# Changing a minibinder against a GIY-YIG nuclease family protein

The target is a GIY-YIG nuclease family protein from Alphaproteobacteria.

Target sequence: MQAFLEELSEDEMRIIRCAPHPARWSAFAAAHGLNWNIVPFRAGGANAVPAEPGFYCFIVANTAAQLPLVLYPIYAGETGNLRQRYGNYLTDRNSARARRHVRKFLNVFWGEIAFAYATMDIAPPARLVIEKELNDALMPPYSLKDFSAEVKAKRGAWQ

Starting binder: NESDDELLEPVLVIYKKYGKTYYINIFFYRTPSGKIRVEAYLTEVASGKLLGTYREILDKVDPDEAIEKIILEFIKRIDELNQ

Predicted structure:
Amino acid sequence: MQAFLEELSEDEMRIIRCAPHPARWSAFAAAHGLNWNIVPFRAGGANAVPAEPGFYCFIVANTAAQLPLVLYPIYAGETGNLRQRYGNYLTDRNSARARRHVRKFLNVFWGEIAFAYATMDIAPPARLVIEKELNDALMPPYSLKDFSAEVKAKRGAWQ
Amino acid sequence: NESDDELLEPVLVIYKKYGKTYYINIFFYRTPSGKIRVEAYLTEVASGKLLGTYREILDKVDPDEAIEKIILEFIKRIDELNQ
Repeated sequence: MQAFLEELSEDEMRIIRCAPHPARWSAFAAAHGLNWNIVPFRAGGANAVPAEPGFYCFIVANTAAQLPLVLYPIYAGETGNLRQRYGNYLTDRNSARARRHVRKFLNVFWGEIAFAYATMDIAPPARLVIEKELNDALMPPYSLKDFSAEVKAKRGAWQ
Repeated sequence: NESDDELLEPVLVIYKKYGKTYYINIFFYRTPSGKIRVEAYLTEVASGKLLGTYREILDKVDPDEAIEKIILEFIKRIDELNQ
């Protein structure tokens, strides 16, 4: 039985752990004055997103069974133009030139992901600092940033 | 009153079989008395239909073992529903 689970492909099973506690998510947004908006990630969806600098996160949410709503961040970033970045990810989904892990999560979760964004008109060096803080707060599983043993330990620490 | 329990770690499992997509939502809570409450729900995504539930209150939990146990139980349920 355990060997069966180890043999499942990523297309057959995905496990998302360590989603932000709702209070911790709200605290990060309040600390930086961010107002988050969530829109579907779908073909033709870029016009719902402002052409402004800011931060974004791809999320998976389960609302189908009226369960407690939890948002599962799977990838986070920053950009000088949120609308353009949204559109670039739509292109990346079908592009052999796209980063492999990005193309993978966009296709594996297609139809199940949303684009959360917050505008902030600040210079790129300051945006990069906040992006790092965002990734440290969310620890999204598809970020390729080198999450140290310290970060990995934090994901299981409530025991 | 379960509203006082602290959510420790939500887990989402996305499982695809029989041409269908299933969610297994697993929630770990700490009760005011310090115990761990584990809840899980099996849902068919397209319909939103709830196909199974799991609940247990324990003094101590290894989350990896609990997640594996719950997944295996719900896979069995999925297989039975598709016989």

All structures and outcomes here are computed predictions, not measurements.

## Round 1: Leu8 and Leu12

Q: What happens with methionine in place of the binder's Leu8 and valine in place of Leu12?

A: The variant is predicted to bind far more weakly, and the starting design remains the incumbent. Both leucines sit in the binder's first strand. Leu8 rests against the target's Trp158, while Leu12 makes a backbone hydrogen bond with Ile16 and nestles among Ile16, Val60 and Tyr72. The variant cannot be placed reliably, and neither change can be singled out.

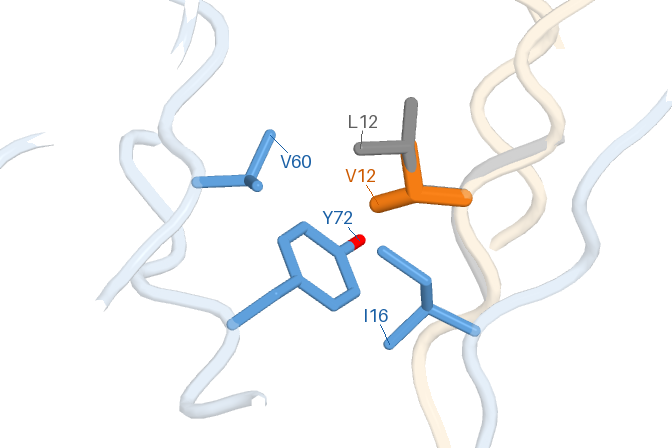
Valine in place of Leu12, overlaid on the earlier pose by target Ile16, Val60 and Tyr72, with the old side chain gray, the new one orange and target residues blue. These views use one predicted model apiece and draw its polar contacts as dashes; only those that persist from model to model count as bonds in the text.

## Round 2: Tyr23 and Gly48

Q: What about arginine in place of Tyr23 and phenylalanine in place of Gly48?

A: Together they are expected to hurt badly and are discarded. Tyr23, in the second strand, lies against the target's Asn62, and Gly48, in the fourth, grazes Ala64 and Ala65. Losing a ring or adding bulk could each be responsible, but no dependable complex emerges to show which.

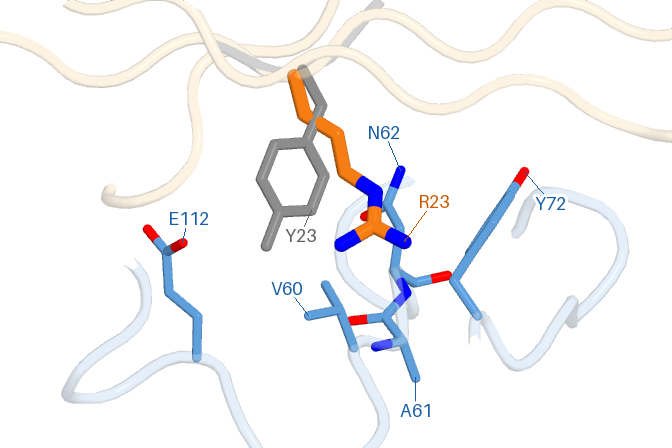
Arginine in place of Tyr23, overlaid on the earlier pose near target Val60, Asn62 and Glu112.

## Round 3: Leu12

Q: How does lysine in place of Leu12 fare?

A: The modelled interaction gets much weaker, so leucine stays. The binder's position on the target becomes uncertain. The likely reason is that a charged side chain is costly to bury among the target's hydrophobic Ile16, Val60 and Tyr72.

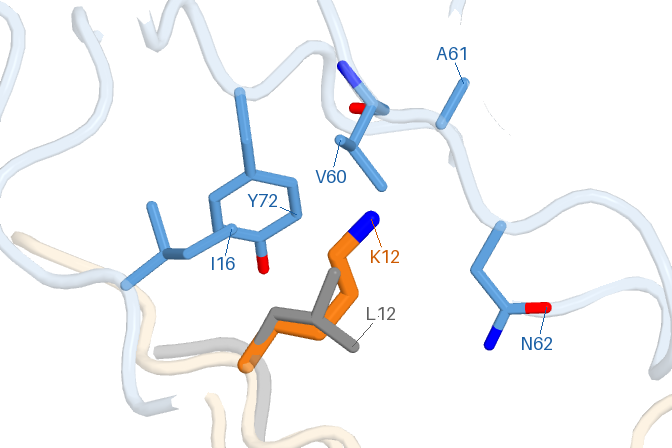
Lysine in place of Leu12, overlaid on the earlier pose near target Ile16, Val60 and Tyr72.

## Round 4: Leu7 and Leu12

Q: What does isoleucine in place of Leu7 do alongside lysine in place of Leu12?

A: This pair is predicted to impair binding severely and is dropped. Leu7, early in the first strand, only brushes the target's Pro22. Lys12 alone already leaves the complex unresolved, so the same result here says little about isoleucine.

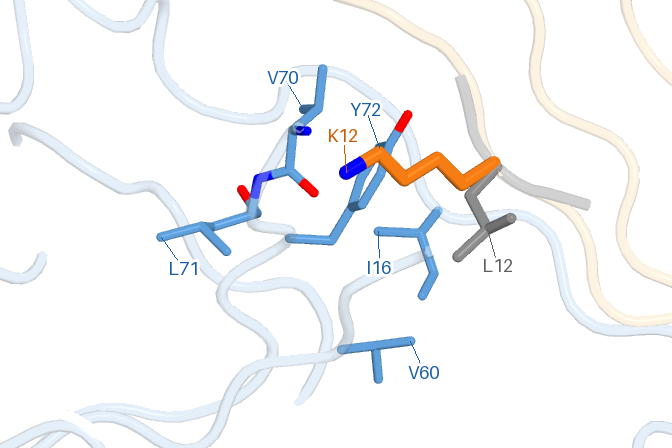
Lysine in place of Leu12, overlaid on the earlier pose beside target Ile16, Val60, Val70 and Tyr72.

## Round 5: Pro10

Q: What follows from leucine in place of Pro10?

A: The design is predicted to bind far more tightly and becomes the incumbent. Pro10, in the first strand, touches the target's Val70 and Tyr72. Leucine keeps Tyr72, reaches Pro20 and forms a backbone hydrogen bond with Cys18. Proline has no backbone NH to donate, so replacing it probably extends the pairing between binder and target strands. That appears to outweigh the hydrogen bond the binder's Glu9 loses with the target's Trp158.

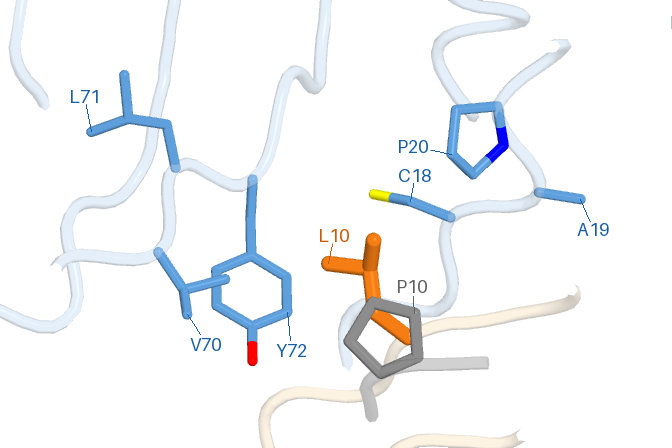
Leucine in place of Pro10, with target Cys18, Pro20, Val70 and Tyr72.

## Round 6: Tyr23 and Pro63

Q: What is the effect of phenylalanine in place of Tyr23 and threonine in place of Pro63?

A: A much weaker interaction is predicted, and both are set aside. In the incumbent, Tyr23 touches the target's Asn62 and hydrogen-bonds to Glu112, while Pro63, in the helix, meets Trp158 and Gln159. Phenylalanine lacks the hydroxyl and threonine the rigid ring, but without a trustworthy model their effects cannot be separated.

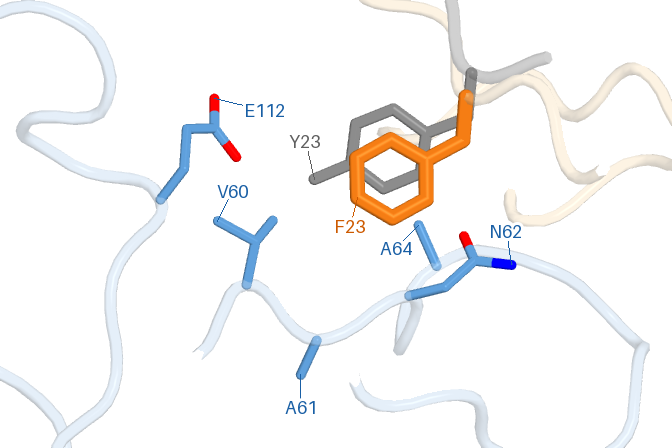
Phenylalanine in place of Tyr23, overlaid on the earlier pose near target Asn62 and Glu112.

## Round 7: Leu7 and Glu68

Q: What comes of proline in place of Leu7 and lysine in place of Glu68?

A: The pair is predicted to improve binding, and both changes enter the incumbent. Pro7 settles against the target's Pro20 and Pro22, which leucine only skims. In the binder's helix, Glu68 touches the target's Met1, Gln2 and Leu5 and hydrogen-bonds to the Gln2 backbone, whereas Lys68 lies along Met1 and Phe4.

The binder's Asp64 and Ile67 also gain contact with Met1, though Leu72 leaves the target's Leu5 and Ile75 leaves Phe4. Either change, or both, could supply the benefit.

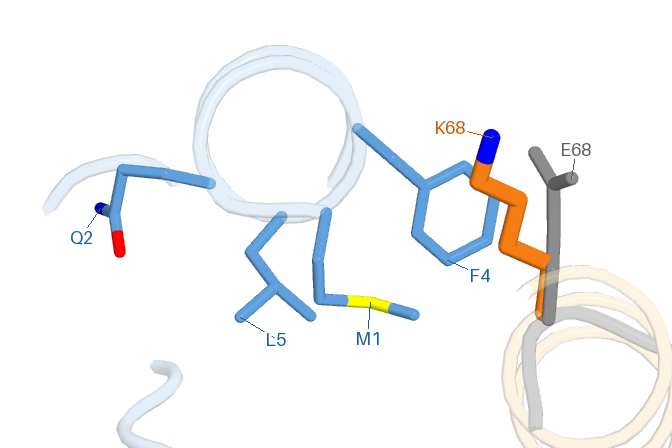
Lysine in place of Glu68, with target Met1, Gln2, Phe4 and Leu5.

## Round 8: Lys16

Q: How does the binder respond to tyrosine in place of Lys16?

A: Predicted binding is about the same, and the incumbent stands. Both residues hold the first strand's backbone hydrogen bond to the target's Glu12. Tyrosine gives up lysine's other contact with Glu12 but also removes a positive charge near the target's Arg14, and these effects may cancel.

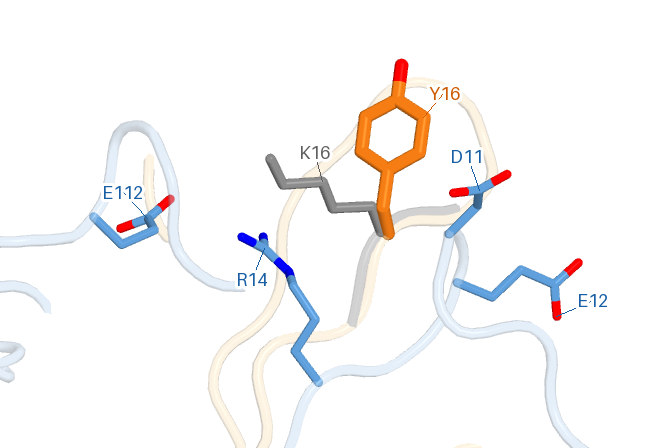
Tyrosine in place of Lys16, with target Glu12, Arg14 and Glu112.

## Round 9: Val61

Q: What about alanine in place of Val61?

A: The modelled interaction is essentially unchanged, so valine stays. This loop residue sits at the fringe of the target's Trp158 and Gln159, and alanine still grazes Trp158. Some contacts elsewhere come and go, but the side chain itself seems to contribute little.

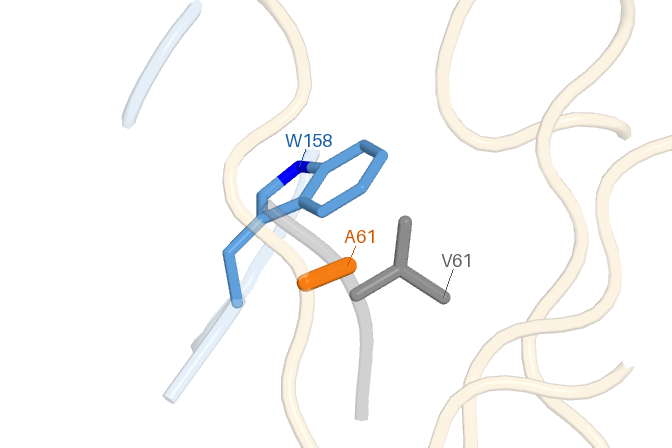
Alanine in place of Val61, beside target Trp158.

## Round 10: Lys16

Q: What does aspartate in place of Lys16 do?

A: It is expected to hurt greatly and is not kept. No reliable arrangement of the complex is found. Since neutral tyrosine is tolerated, losing the positive charge is unlikely to be the whole cause. Repulsion from the target's nearby Glu12 and Glu112 is more plausible.

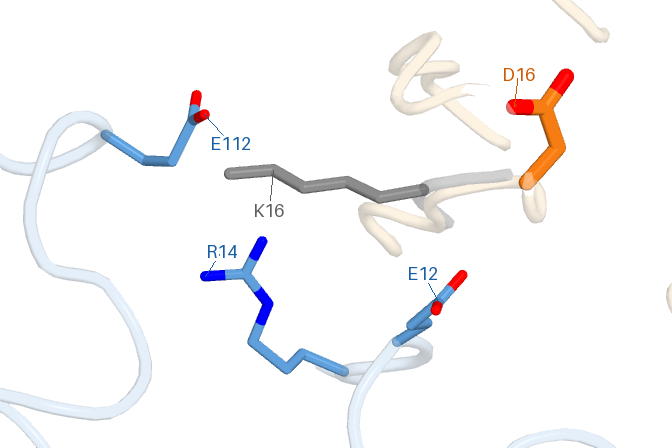
Aspartate in place of Lys16, overlaid on the earlier pose near target Glu12, Arg14 and Glu112.

## Round 11: Ile36

Q: How does glutamine in place of Ile36 fare?

A: The variant is predicted to bind more weakly, leaving the incumbent in place. Ile36, in the third strand, presses against the target's Trp158. Glutamine makes no lasting contact, and the binder's Leu8 and Phe28 lose the tryptophan too. A polar side chain apparently loosens this hydrophobic cluster, and a new salt bridge from the binder's Lys17 to the target's Asp11 does not compensate.

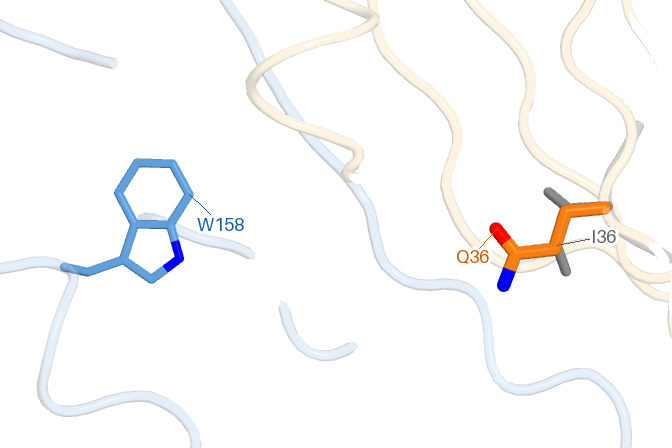
Glutamine in place of Ile36, beside target Trp158.

## Round 12: Lys68

Q: What happens with histidine in place of Lys68?

A: The modelled interaction gets weaker, so lysine remains. Histidine touches the target's Leu5 instead of Met1 and Phe4, and the binder's Asp64 and Ile67 also part from Met1. Lysine's long, flexible chain may fit the target's N-terminus better than a compact ring.

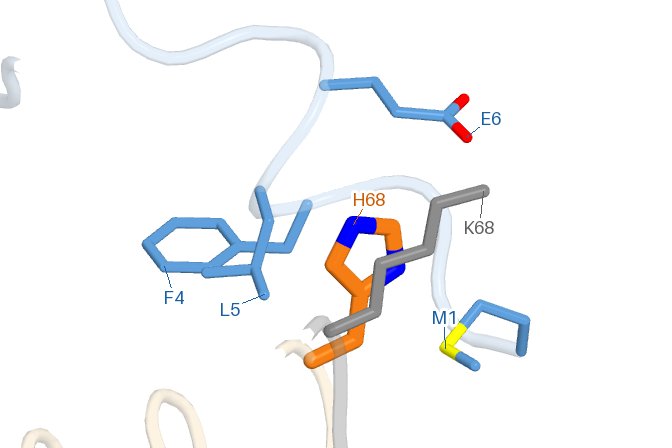
Histidine in place of Lys68, with target Met1, Phe4 and Leu5.

## Round 13: Phe28

Q: What follows from asparagine in place of Phe28?

A: This change is predicted to impair binding and is dropped. Both residues reach the target's Trp158 from the second strand, but a small amide probably covers the indole ring less well than phenylalanine. The binder's Arg30 also loses Trp158, and its Val11 loses a hydrogen bond to the target's Tyr72.

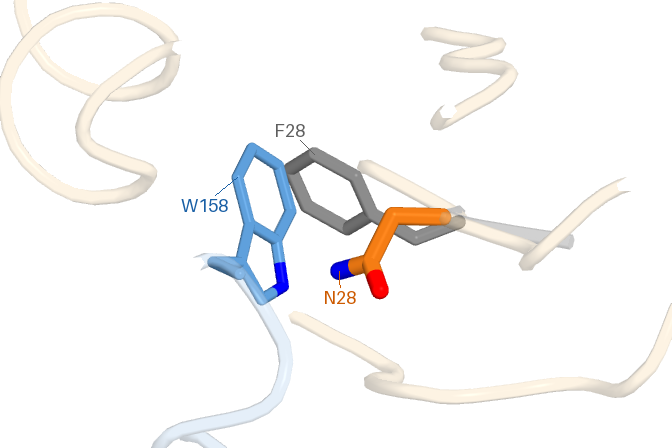
Asparagine in place of Phe28, beside target Trp158.

## Round 14: Tyr15

Q: What is the effect of glutamate in place of Tyr15?

A: Far weaker binding is predicted, and tyrosine stays. From the first strand, its ring lies over the target's Ser9 and Met13, whereas glutamate holds on to nothing consistently. Lost hydrophobic cover probably matters, and the target's acidic Asp11 and Glu12 may repel the new charge. Farther away, the binder's Glu9 loses its salt bridge to the target's Arg155.

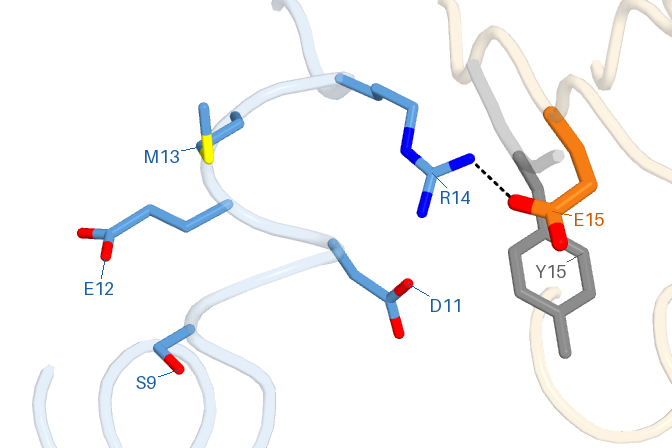
Glutamate in place of Tyr15, with target Ser9, Asp11, Glu12 and Met13.

## Round 15: Glu9

Q: What comes of proline in place of Glu9?

A: It is expected to hurt, so the incumbent keeps glutamate. Glu9 forms salt bridges from the first strand to the target's Arg17 and Arg155. Proline still touches Arg17 but cannot pair with either charge. It may also distort the strand, since the neighbouring Leu8 and Val11 lose target contacts.

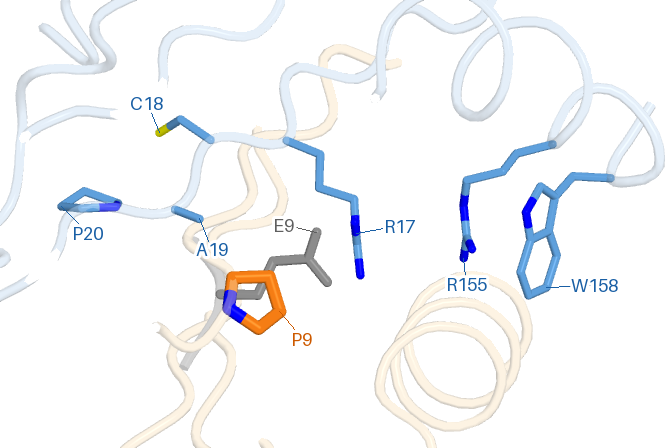
Proline in place of Glu9, with target Arg17, Arg155 and Trp158.

## Round 16: Asp64

Q: How does the binder respond to leucine in place of Asp64?

A: The modelled interaction gets much weaker, and the change is discarded. Asp64, early in the helix, touches the target's Met1 and forms a salt bridge with Arg17. Leucine only brushes Arg17, and the binder's Glu9 loses its bridge to the target's Arg155. The result suggests that Arg17 needs an acidic partner here.

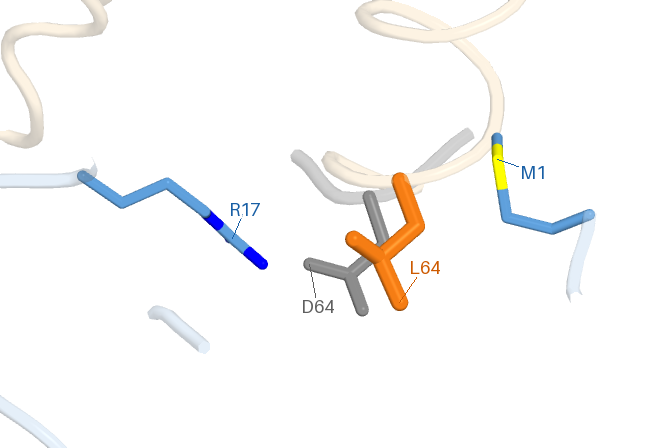
Leucine in place of Asp64, with target Met1 and Arg17.

## Round 17: Asn25

Q: What does aspartate in place of Asn25 do?

A: The design is predicted to bind more tightly and becomes the incumbent. Asn25, in the second strand, hydrogen-bonds to the target's Tyr72. Aspartate keeps that bond and adds one to Asn62, plausibly because both its side-chain oxygens can accept hydrogen bonds. Nearby, the binder's Lys16 gains a salt bridge with the target's Glu112, and its Tyr23 reaches the target's Val60.

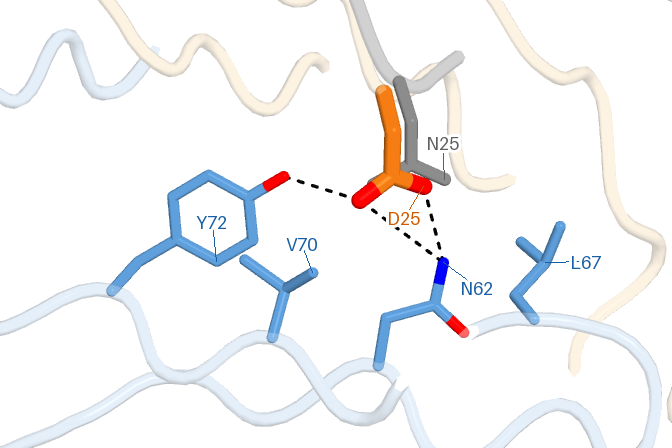
Aspartate in place of Asn25, with target Asn62, Leu67, Val70 and Tyr72.

## The final design

The best design carries Pro7, Leu10, Asp25 and Lys68. Its interface is confidently modelled, and it is predicted to bind far more tightly than the starting binder.

Final binder: NESDDEPLELVLVIYKKYGKTYYIDIFFYRTPSGKIRVEAYLTEVASGKLLGTYREILDKVDPDEAIKKIILEFIKRIDELNQ

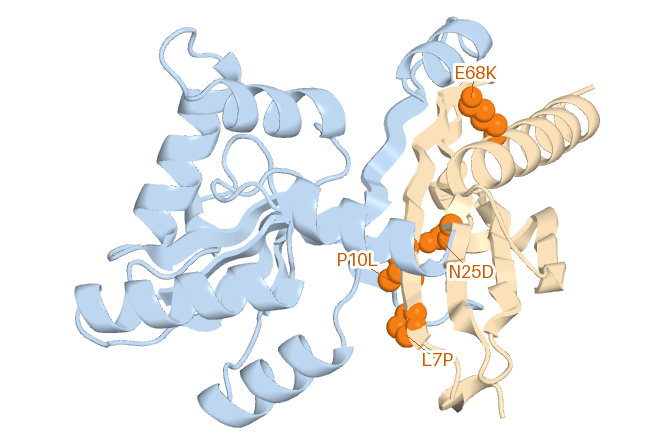
The final complex, with the target pale blue, the binder pale orange and side chains that differ from the start as orange spheres.

## What this target wants from a binder

The predictions favor a binder strand whose positions 10, 12, 14 and 16 pair through the backbone with the target's Cys18, Ile16, Arg14 and Glu12. Along it, they prefer leucine to proline at 10, leucine facing the hydrophobic patch at 12, and tyrosine over the target's Met13 at 15.

Around that strand, they favor hydrophobic Phe28 and Ile36 against the target's Trp158, acidic Glu9 and Asp64 by its Arg17, and Asp25 accepting hydrogen bonds from its Asn62 and Tyr72. Pro7 and Lys68 are favored as a pair, with lysine preferred to histidine. Position 61 tolerates alanine, and position 16 tolerates tyrosine.

The predictions argue against lysine at 12, acids at 15 or 16, polar amides at 28 or 36, and giving up the negative charge at 9 or 64. Tyr23 and Pro63 are sensible to retain, though neither is tested alone.